The target is glutaredoxin from Gammaproteobacteria.

Target sequence: MSQREETTAVFQVYSRAGCHLCEVLIEELLALARGRATVDVRDVDTRDDWRQEYGLRVPVVELEGRFLCQFELDRAAIAQALRGNAA

Starting nanobody, numbered sequentially along the chain: QLQLVESGGGLVQPGGSLRLSCAASGFTFSNYYMAWVRQPHGKGLEYIATISPDGSVAYYSDSVKGRFTISRDNAKNTLYLQMNSLKPEDTAMYYCARLDKNAPSDDMYKGQGTQVTVSS

Structure prediction before any mutation:
Amino acid sequence: MSQREETTAVFQVYSRAGCHLCEVLIEELLALARGRATVDVRDVDTRDDWRQEYGLRVPVVELEGRFLCQFELDRAAIAQALRGNAA
Amino acid sequence: QLQLVESGGGLVQPGGSLRLSCAASGFTFSNYYMAWVRQPHGKGLEYIATISPDGSVAYYSDSVKGRFTISRDNAKNTLYLQMNSLKPEDTAMYYCARLDKNAPSDDMYKGQGTQVTVSS
Repeated sequence: MSQREETTAVFQVYSRAGCHLCEVLIEELLALARGRATVDVRDVDTRDDWRQEYGLRVPVVELEGRFLCQFELDRAAIAQALRGNAA
Repeated sequence: QLQLVESGGGLVQPGGSLRLSCAASGFTFSNYYMAWVRQPHGKGLEYIATISPDGSVAYYSDSVKGRFTISRDNAKNTLYLQMNSLKPEDTAMYYCARLDKNAPSDDMYKGQGTQVTVSS
């Protein structure tokens, strides 16, 4: 197994089907993260633990488990996170 | 200056109904997502319902879906929770909460709460 790159950030976005706010936030996050980080979109309705924790707050953005923003993207928080993880 | 004041709790028998109110002041109420959260004695906080700033979108936990209705009146700066078909497991302190886009779930601003007790 090759070693993992330490500078590759992975955002988690908790989301659900049919959520307009989720679609808008994900589109904005993908644009900011292109070439700099990956975005792991998680459908909360596929796991009970995600539904219980995040289902009333979608969309939620975390960076490797750390809360960044919810409902609408905080562009400044994302930009700061990307600067801290730039390769 | 920010203030959330919950009211309408009380003692009710199983199958009964209550309506909770939350009077908001000190901020532009219509700009914020609002929530009802509850805390059974000795347990953690549970989000039960959230509502968008204009009231057009609401989410419910599985435990209350179909029985509880969140609503808001932005002209009166008031959040509501209609609770029907109450069960003993709904017994808890109920809090009105303001949700910010930059605040994690543990840092939400909430009021002092109103007690709901469902007992046969």

All structures and binding changes described here are computed predictions, not measurements.

Problem: Is binding to the target enhanced by the nanobody variant with S105→T and M108→L?

Solution: No, predicted binding is essentially unaltered. Threonine adds a methyl group to serine and rests against the target's R57 just as serine does. Neither methionine nor leucine at binder position 108 makes a lasting contact. The starting design remains the parent sequence.

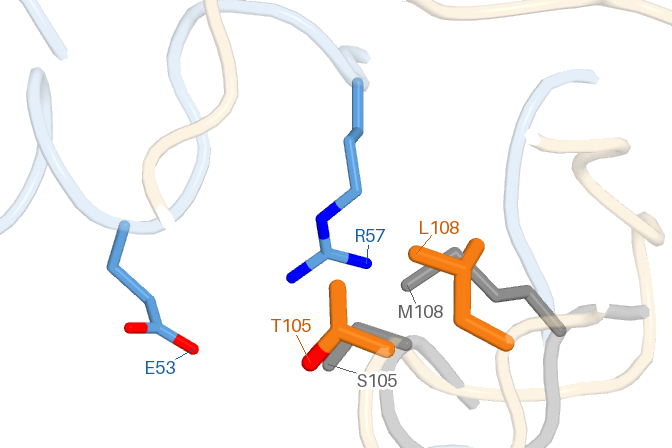
S105→T and M108→L with target E53 and R57; old side chains are gray, new ones orange and target residues blue. Here and below, any dashes link polar atoms that lie close in one sampled model; the text counts only contacts that most of the models share.

Problem: Any binding penalty from Y59→V with P104→F?

Solution: Yes, a predicted penalty. In the parent sequence, Y59 lies against the target's L56 and V58, and P104 against its F67. The variant has no reliable placement on the target. Valine may be too short or phenylalanine too bulky, and neither mutation is kept.

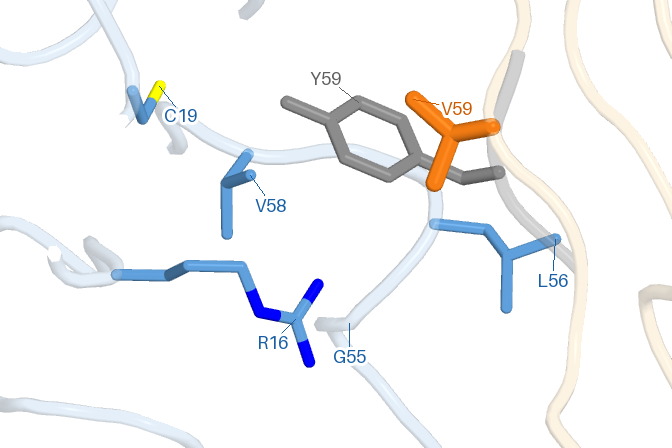
Y59→V beside target C19, L56 and V58.

Problem: In the computational model, do Y33→T and L99→K tighten or loosen the complex?

Solution: They loosen it greatly. The binder's Y33 touches target L21 and F71, and its L99 also meets F71. Shrinking the ring while bringing a charge to this hydrophobic patch plausibly spoils the fit, though the variant's own contacts are uncertain.

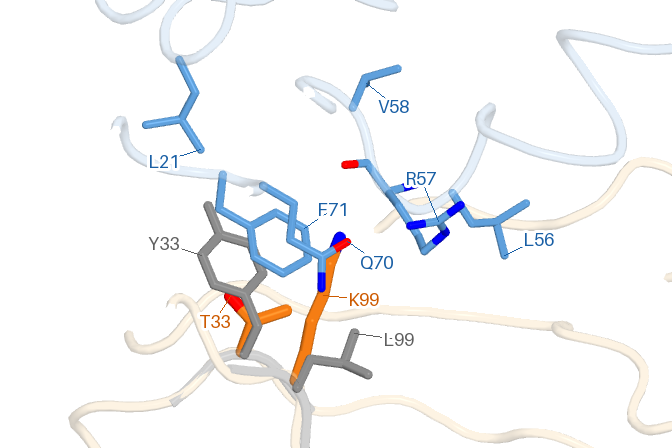
Y33→T and L99→K overlaid on the parent's pose, near target L21 and F71.

Problem: What is the expected binding outcome of Y33→L with Y59→W?

Solution: Probably diminished binding. Both replacements are hydrophobic, yet the variant finds no convincing pose. Shape may therefore matter where the tyrosines sit, one on target L21 and F71, the other on target L56 and V58.

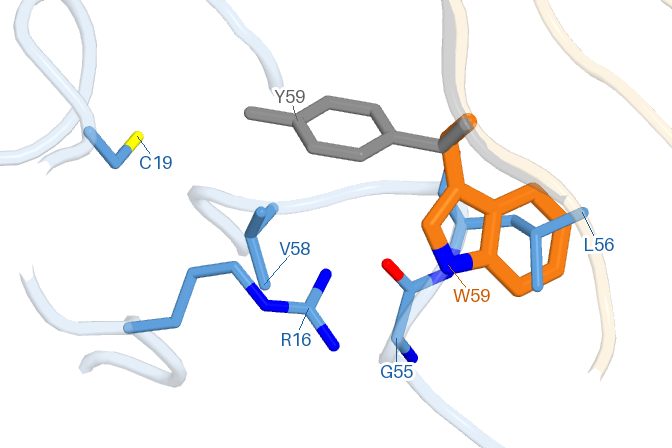
Y59→W overlaid on the parent's pose, near target L56 and V58.

Problem: Do P104→M and S105→N make this nanobody a better binder?

Solution: No, it is predicted to be a worse one. The original proline and serine lean on the target's F67 and R57, respectively. Longer, more flexible side chains may fit poorly here, but the modelled complex is too uncertain to show why.

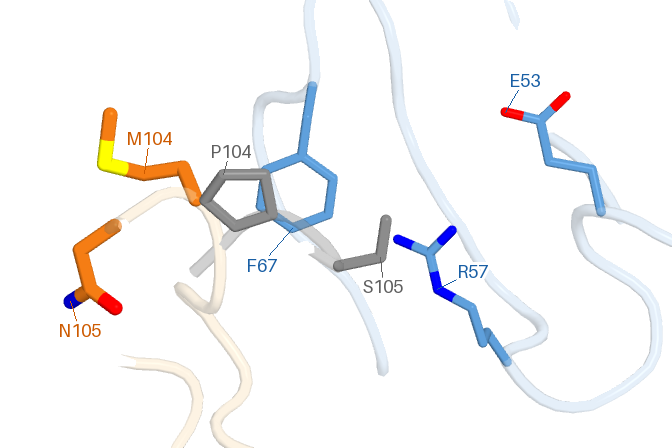
P104→M and S105→N with target E53, R57 and F67.

Problem: What's the binding verdict on K101→L with N102→Y?

Solution: Unfavorable: much weaker predicted binding. The binder's K101 forms a backbone-to-backbone hydrogen bond with target Q70, and its N102 hydrogen-bonds to target D74. Leucine could in principle keep the backbone bond, while tyrosine may be too large to stand in for asparagine. With no dependable pose, either mutation could be responsible.

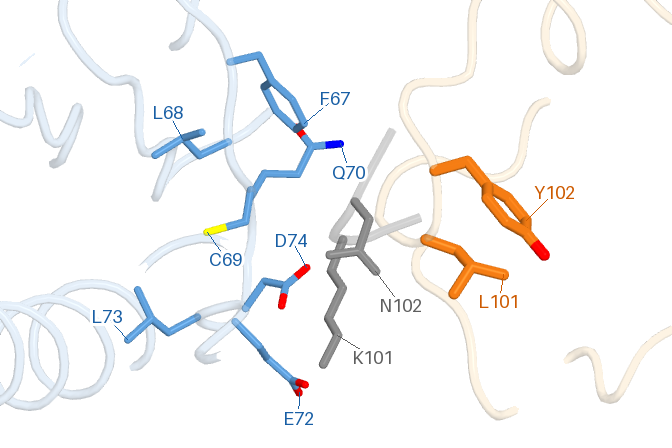
K101→L and N102→Y overlaid on the parent's pose, near target Q70, E72 and D74.

Problem: Is binding enhanced by the variant with N102→L and A103→G?

Solution: No, modelled binding is sharply diminished, and no clear arrangement emerges. Leucine's side chain cannot hydrogen-bond to target D74. Glycine may also slacken the loop where the binder's A103 backbone bonds to target Q70.

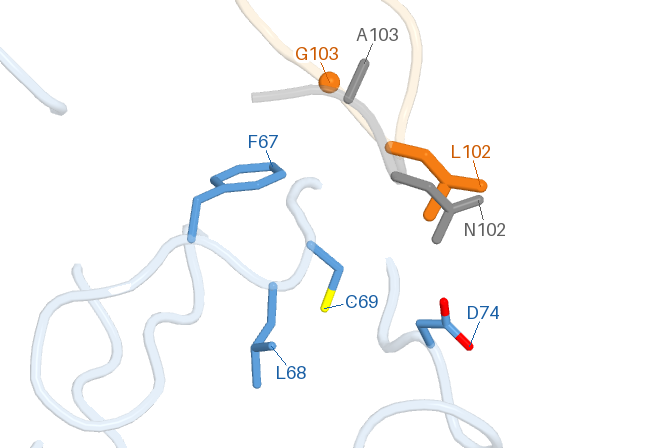
N102→L and A103→G beside target F67, L68 and D74.

Problem: Any binding penalty from K101→L with A103→F?

Solution: Yes, a large one is predicted. Both original residues bond to target Q70 through their backbones, but their side chains evidently matter too. The variant cannot be placed with confidence, perhaps because bulky hydrophobic groups keep the loop from lying against the target's strand.

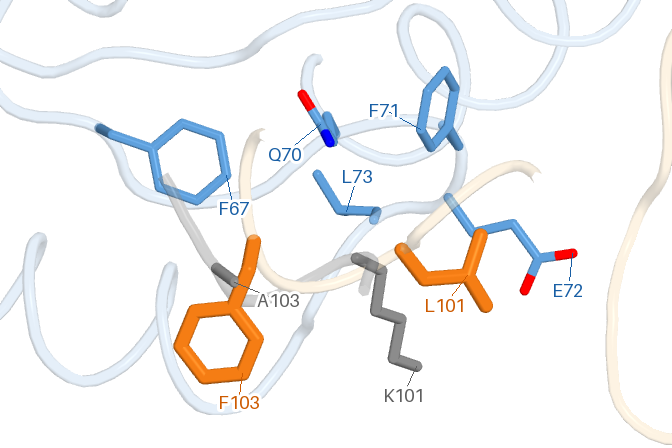
K101→L and A103→F beside target F67, Q70 and E72.

Problem: In the model, do N102→D and S105→D tighten or loosen the complex?

Solution: Neither; predicted binding is about the same. The binder's D102 loses the hydrogen bond to target D74, as might be expected of two acids, and only grazes that residue and F67. Its D105 still meets target R57, and its Y59 picks up target R16. These shifts may cancel out, and the parent sequence stays as it is.

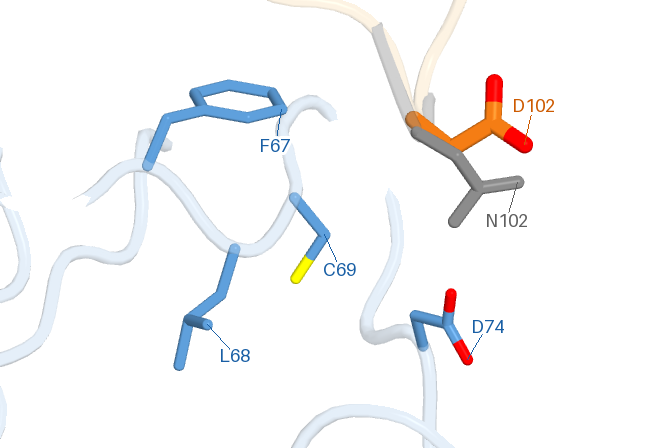
N102→D beside target F67 and D74.

Problem: What is the expected binding outcome of Y33→V with Y59→H?

Solution: Probably much diminished binding, with no trustworthy pose. Valine offers less surface than tyrosine to target L21 and F71, and histidine brings a smaller, more polar ring to target L56 and V58. Both hydrophobic patches may end up poorly covered.

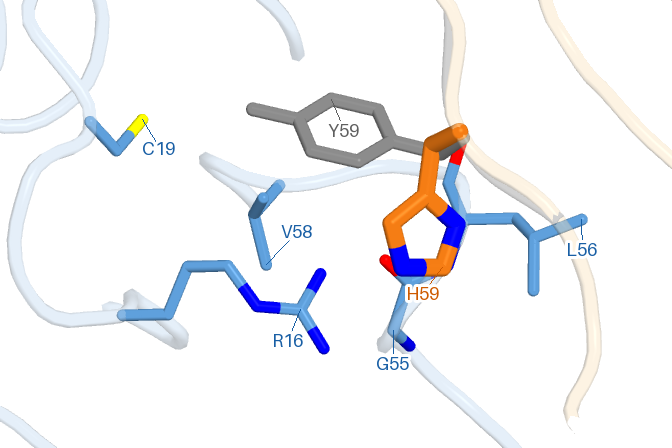
Y59→H overlaid on the parent's pose, near target L56 and V58.

Problem: Do Y33→W and N102→S make this nanobody a better binder?

Solution: Yes, a far better one in the prediction. The binder's W33 keeps the contacts with target L21 and F71, and its S102 keeps the hydrogen bond to target D74. Elsewhere, binder V57 now reaches target L21, and binder Y59 gains a hydrogen bond to the backbone of target V58.

Tryptophan's broader ring may cover the hydrophobic patch more fully, while serine may supply the same bond in less space. Their contributions cannot be separated, and both mutations enter the new parent sequence.

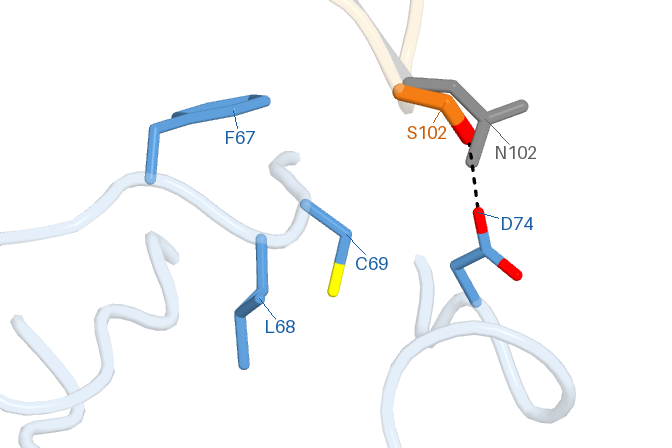
N102→S beside target F67, C69 and D74.

Problem: What's the binding verdict on S102→P with M108→Q?

Solution: Unfavorable: weaker computed binding. Proline touches target F67 but, having no hydrogen bond donor, gives up the bond to target D74. The neighboring binder K101 loses its backbone bond to target Q70 and the salt bridge it makes to target E72 in the current parent sequence. Binder P104 also leaves F67. Since position 108 still makes no stable contact, a loop distorted by proline is the likelier cause.

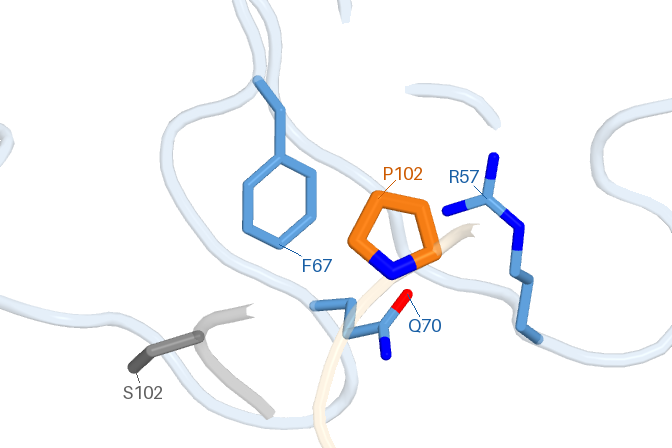
S102→P, with the parent overlaid on the variant's pose, near target R57, F67 and Q70.

Problem: Is binding enhanced by the variant with K101→W and P104→W?

Solution: No, it is predicted to fall steeply. Replacing lysine removes the charge that pairs with target E72, and replacing proline puts a much larger ring beside target F67. Two tryptophans may crowd this loop, although the variant's position is unresolved.

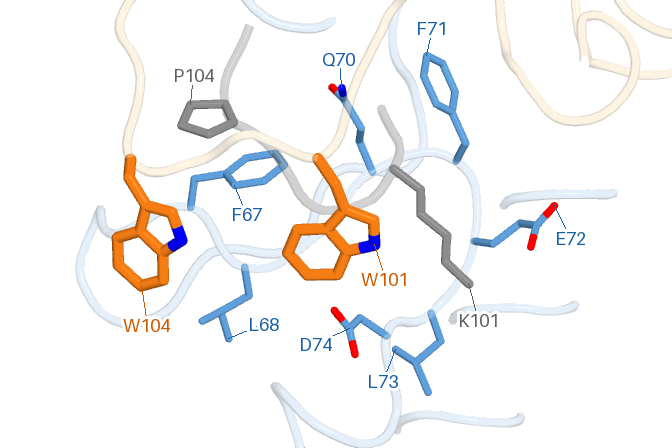
K101→W and P104→W overlaid on the parent's pose, near target F67, Q70 and E72.

Problem: Any binding penalty from K101→S with A103→S?

Solution: None is predicted, and no bonus either. Both serines preserve the backbone hydrogen bonds to target Q70, while the salt bridge to target E72 disappears. That bridge thus looks dispensable, which suggests that the earlier losses involving binder position 101 owe more to hydrophobic bulk or the accompanying mutations than to lost charge. The serines are not carried forward.

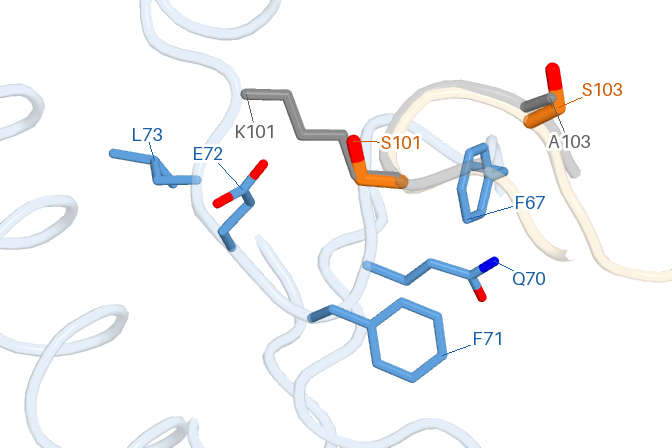
K101→S and A103→S beside target F67, Q70 and E72.

Problem: In the model, do T50→Q and K101→F tighten or loosen the complex?

Solution: They loosen it severely, leaving no well-defined pose. The binder's T50 nestles against target L56 and hydrogen-bonds to its backbone, a spacing that the longer glutamine may overshoot. Phenylalanine again puts hydrophobic bulk at binder position 101, so both mutations are suspects.

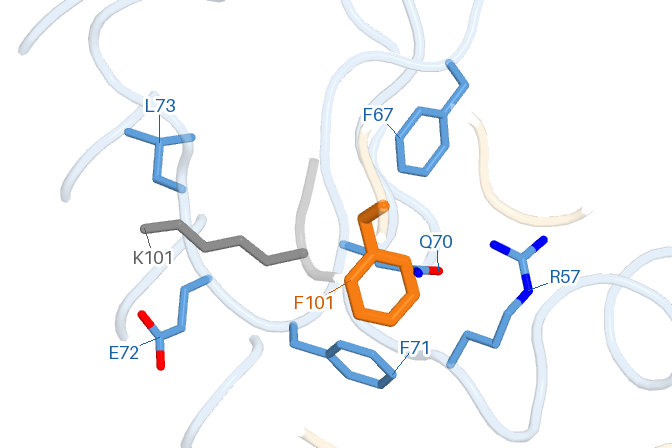
K101→F overlaid on the parent's pose, near target Q70, F71 and E72.

Problem: What is the expected binding outcome of D100→E with P104→G?

Solution: Probably improved binding. The binder's E100 keeps the backbone hydrogen bond to target Q70, while G104 gives up proline's contact with target F67. Next door, binder A103 now sits against F67 and gains a backbone-to-backbone bond with target L68. Binder Y47 regains its contact with target L56, although binder V57 and S105 let go of target L21 and R57, respectively.

Glycine's flexibility may let the loop settle along the target's strand, but a contribution from glutamate cannot be excluded. Both mutations join the parent sequence.

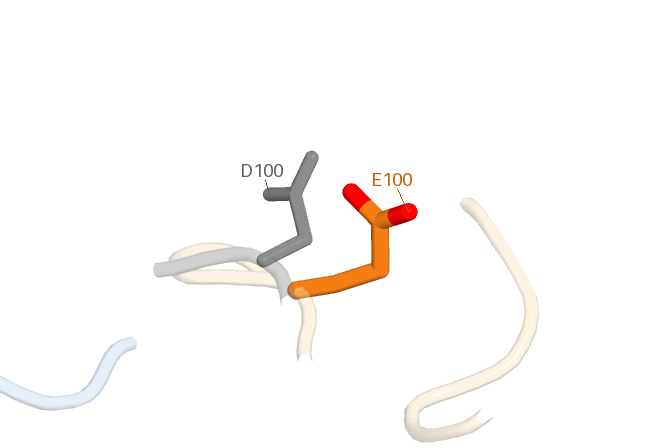
D100→E, with no target residue near enough to be drawn.

Problem: Do T50→E and V57→W make this nanobody a better binder?

Solution: No, a far worse one is predicted. Glutamate's charged side chain cannot donate a hydrogen bond to the backbone of target L56 as threonine can. Binder V57 has no persistent contact in the parent sequence, and tryptophan may not fit there. The complex is too poorly defined to confirm either idea, and both mutations are dropped.

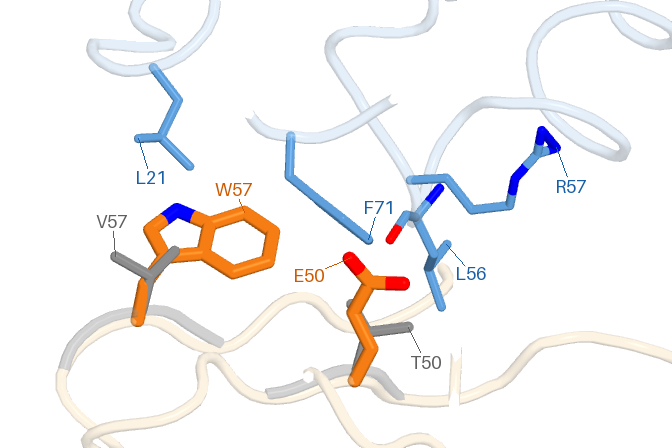
T50→E and V57→W overlaid on the parent's pose, near target L21, L56, R57 and F71.

The best design carries Y33→W, D100→E, N102→S and P104→G. Its predicted binding is far better than that of the starting nanobody, with moderate confidence in the modelled interface.

Final sequence: QLQLVESGGGLVQPGGSLRLSCAASGFTFSNYWMAWVRQPHGKGLEYIATISPDGSVAYYSDSVKGRFTISRDNAKNTLYLQMNSLKPEDTAMYYCARLEKSAGSDDMYKGQGTQVTVSS

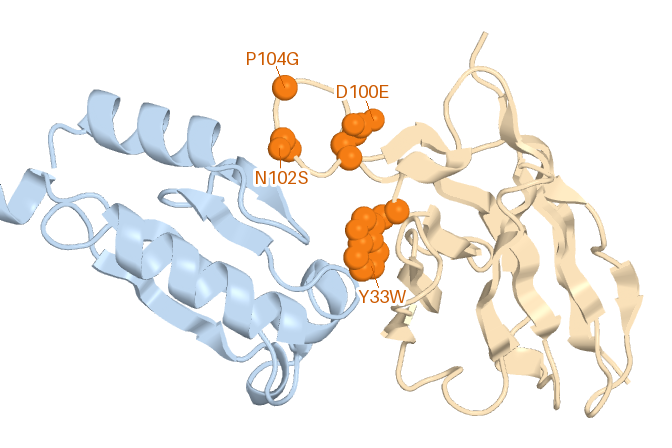
The final complex, with the target pale blue, the binder pale orange and side chains that differ from the start as orange spheres.

The predictions favor a binder that covers two hydrophobic patches on this target. Target L21 and F71 suit a large aromatic at binder position 33, tryptophan in the best design, supported by L99. Target L56 and V58 suit the binder's Y59 and compact T50, which combine close packing with hydrogen bonds to the target's backbone. Binder Y47 and S61 also touch L56, while binder D62 pairs with target R51 and binder D107 meets target F67, though no variant tests these four.

Along the target's strand from F67 to Q70, the predictions favor backbone hydrogen bonds from binder positions 100, 101 and 103. That loop does best with lysine or serine at 101, a small hydrogen bond donor at 102 for target D74, alanine or serine at 103, and glycine at 104 together with glutamate at 100. Since every variant pairs two mutations, the cautions are inferences: avoid smaller side chains at 33, a charge at 99, longer side chains at 50, replacing the tyrosine at 59, proline at 102, and bulky hydrophobic residues from 101 to 104.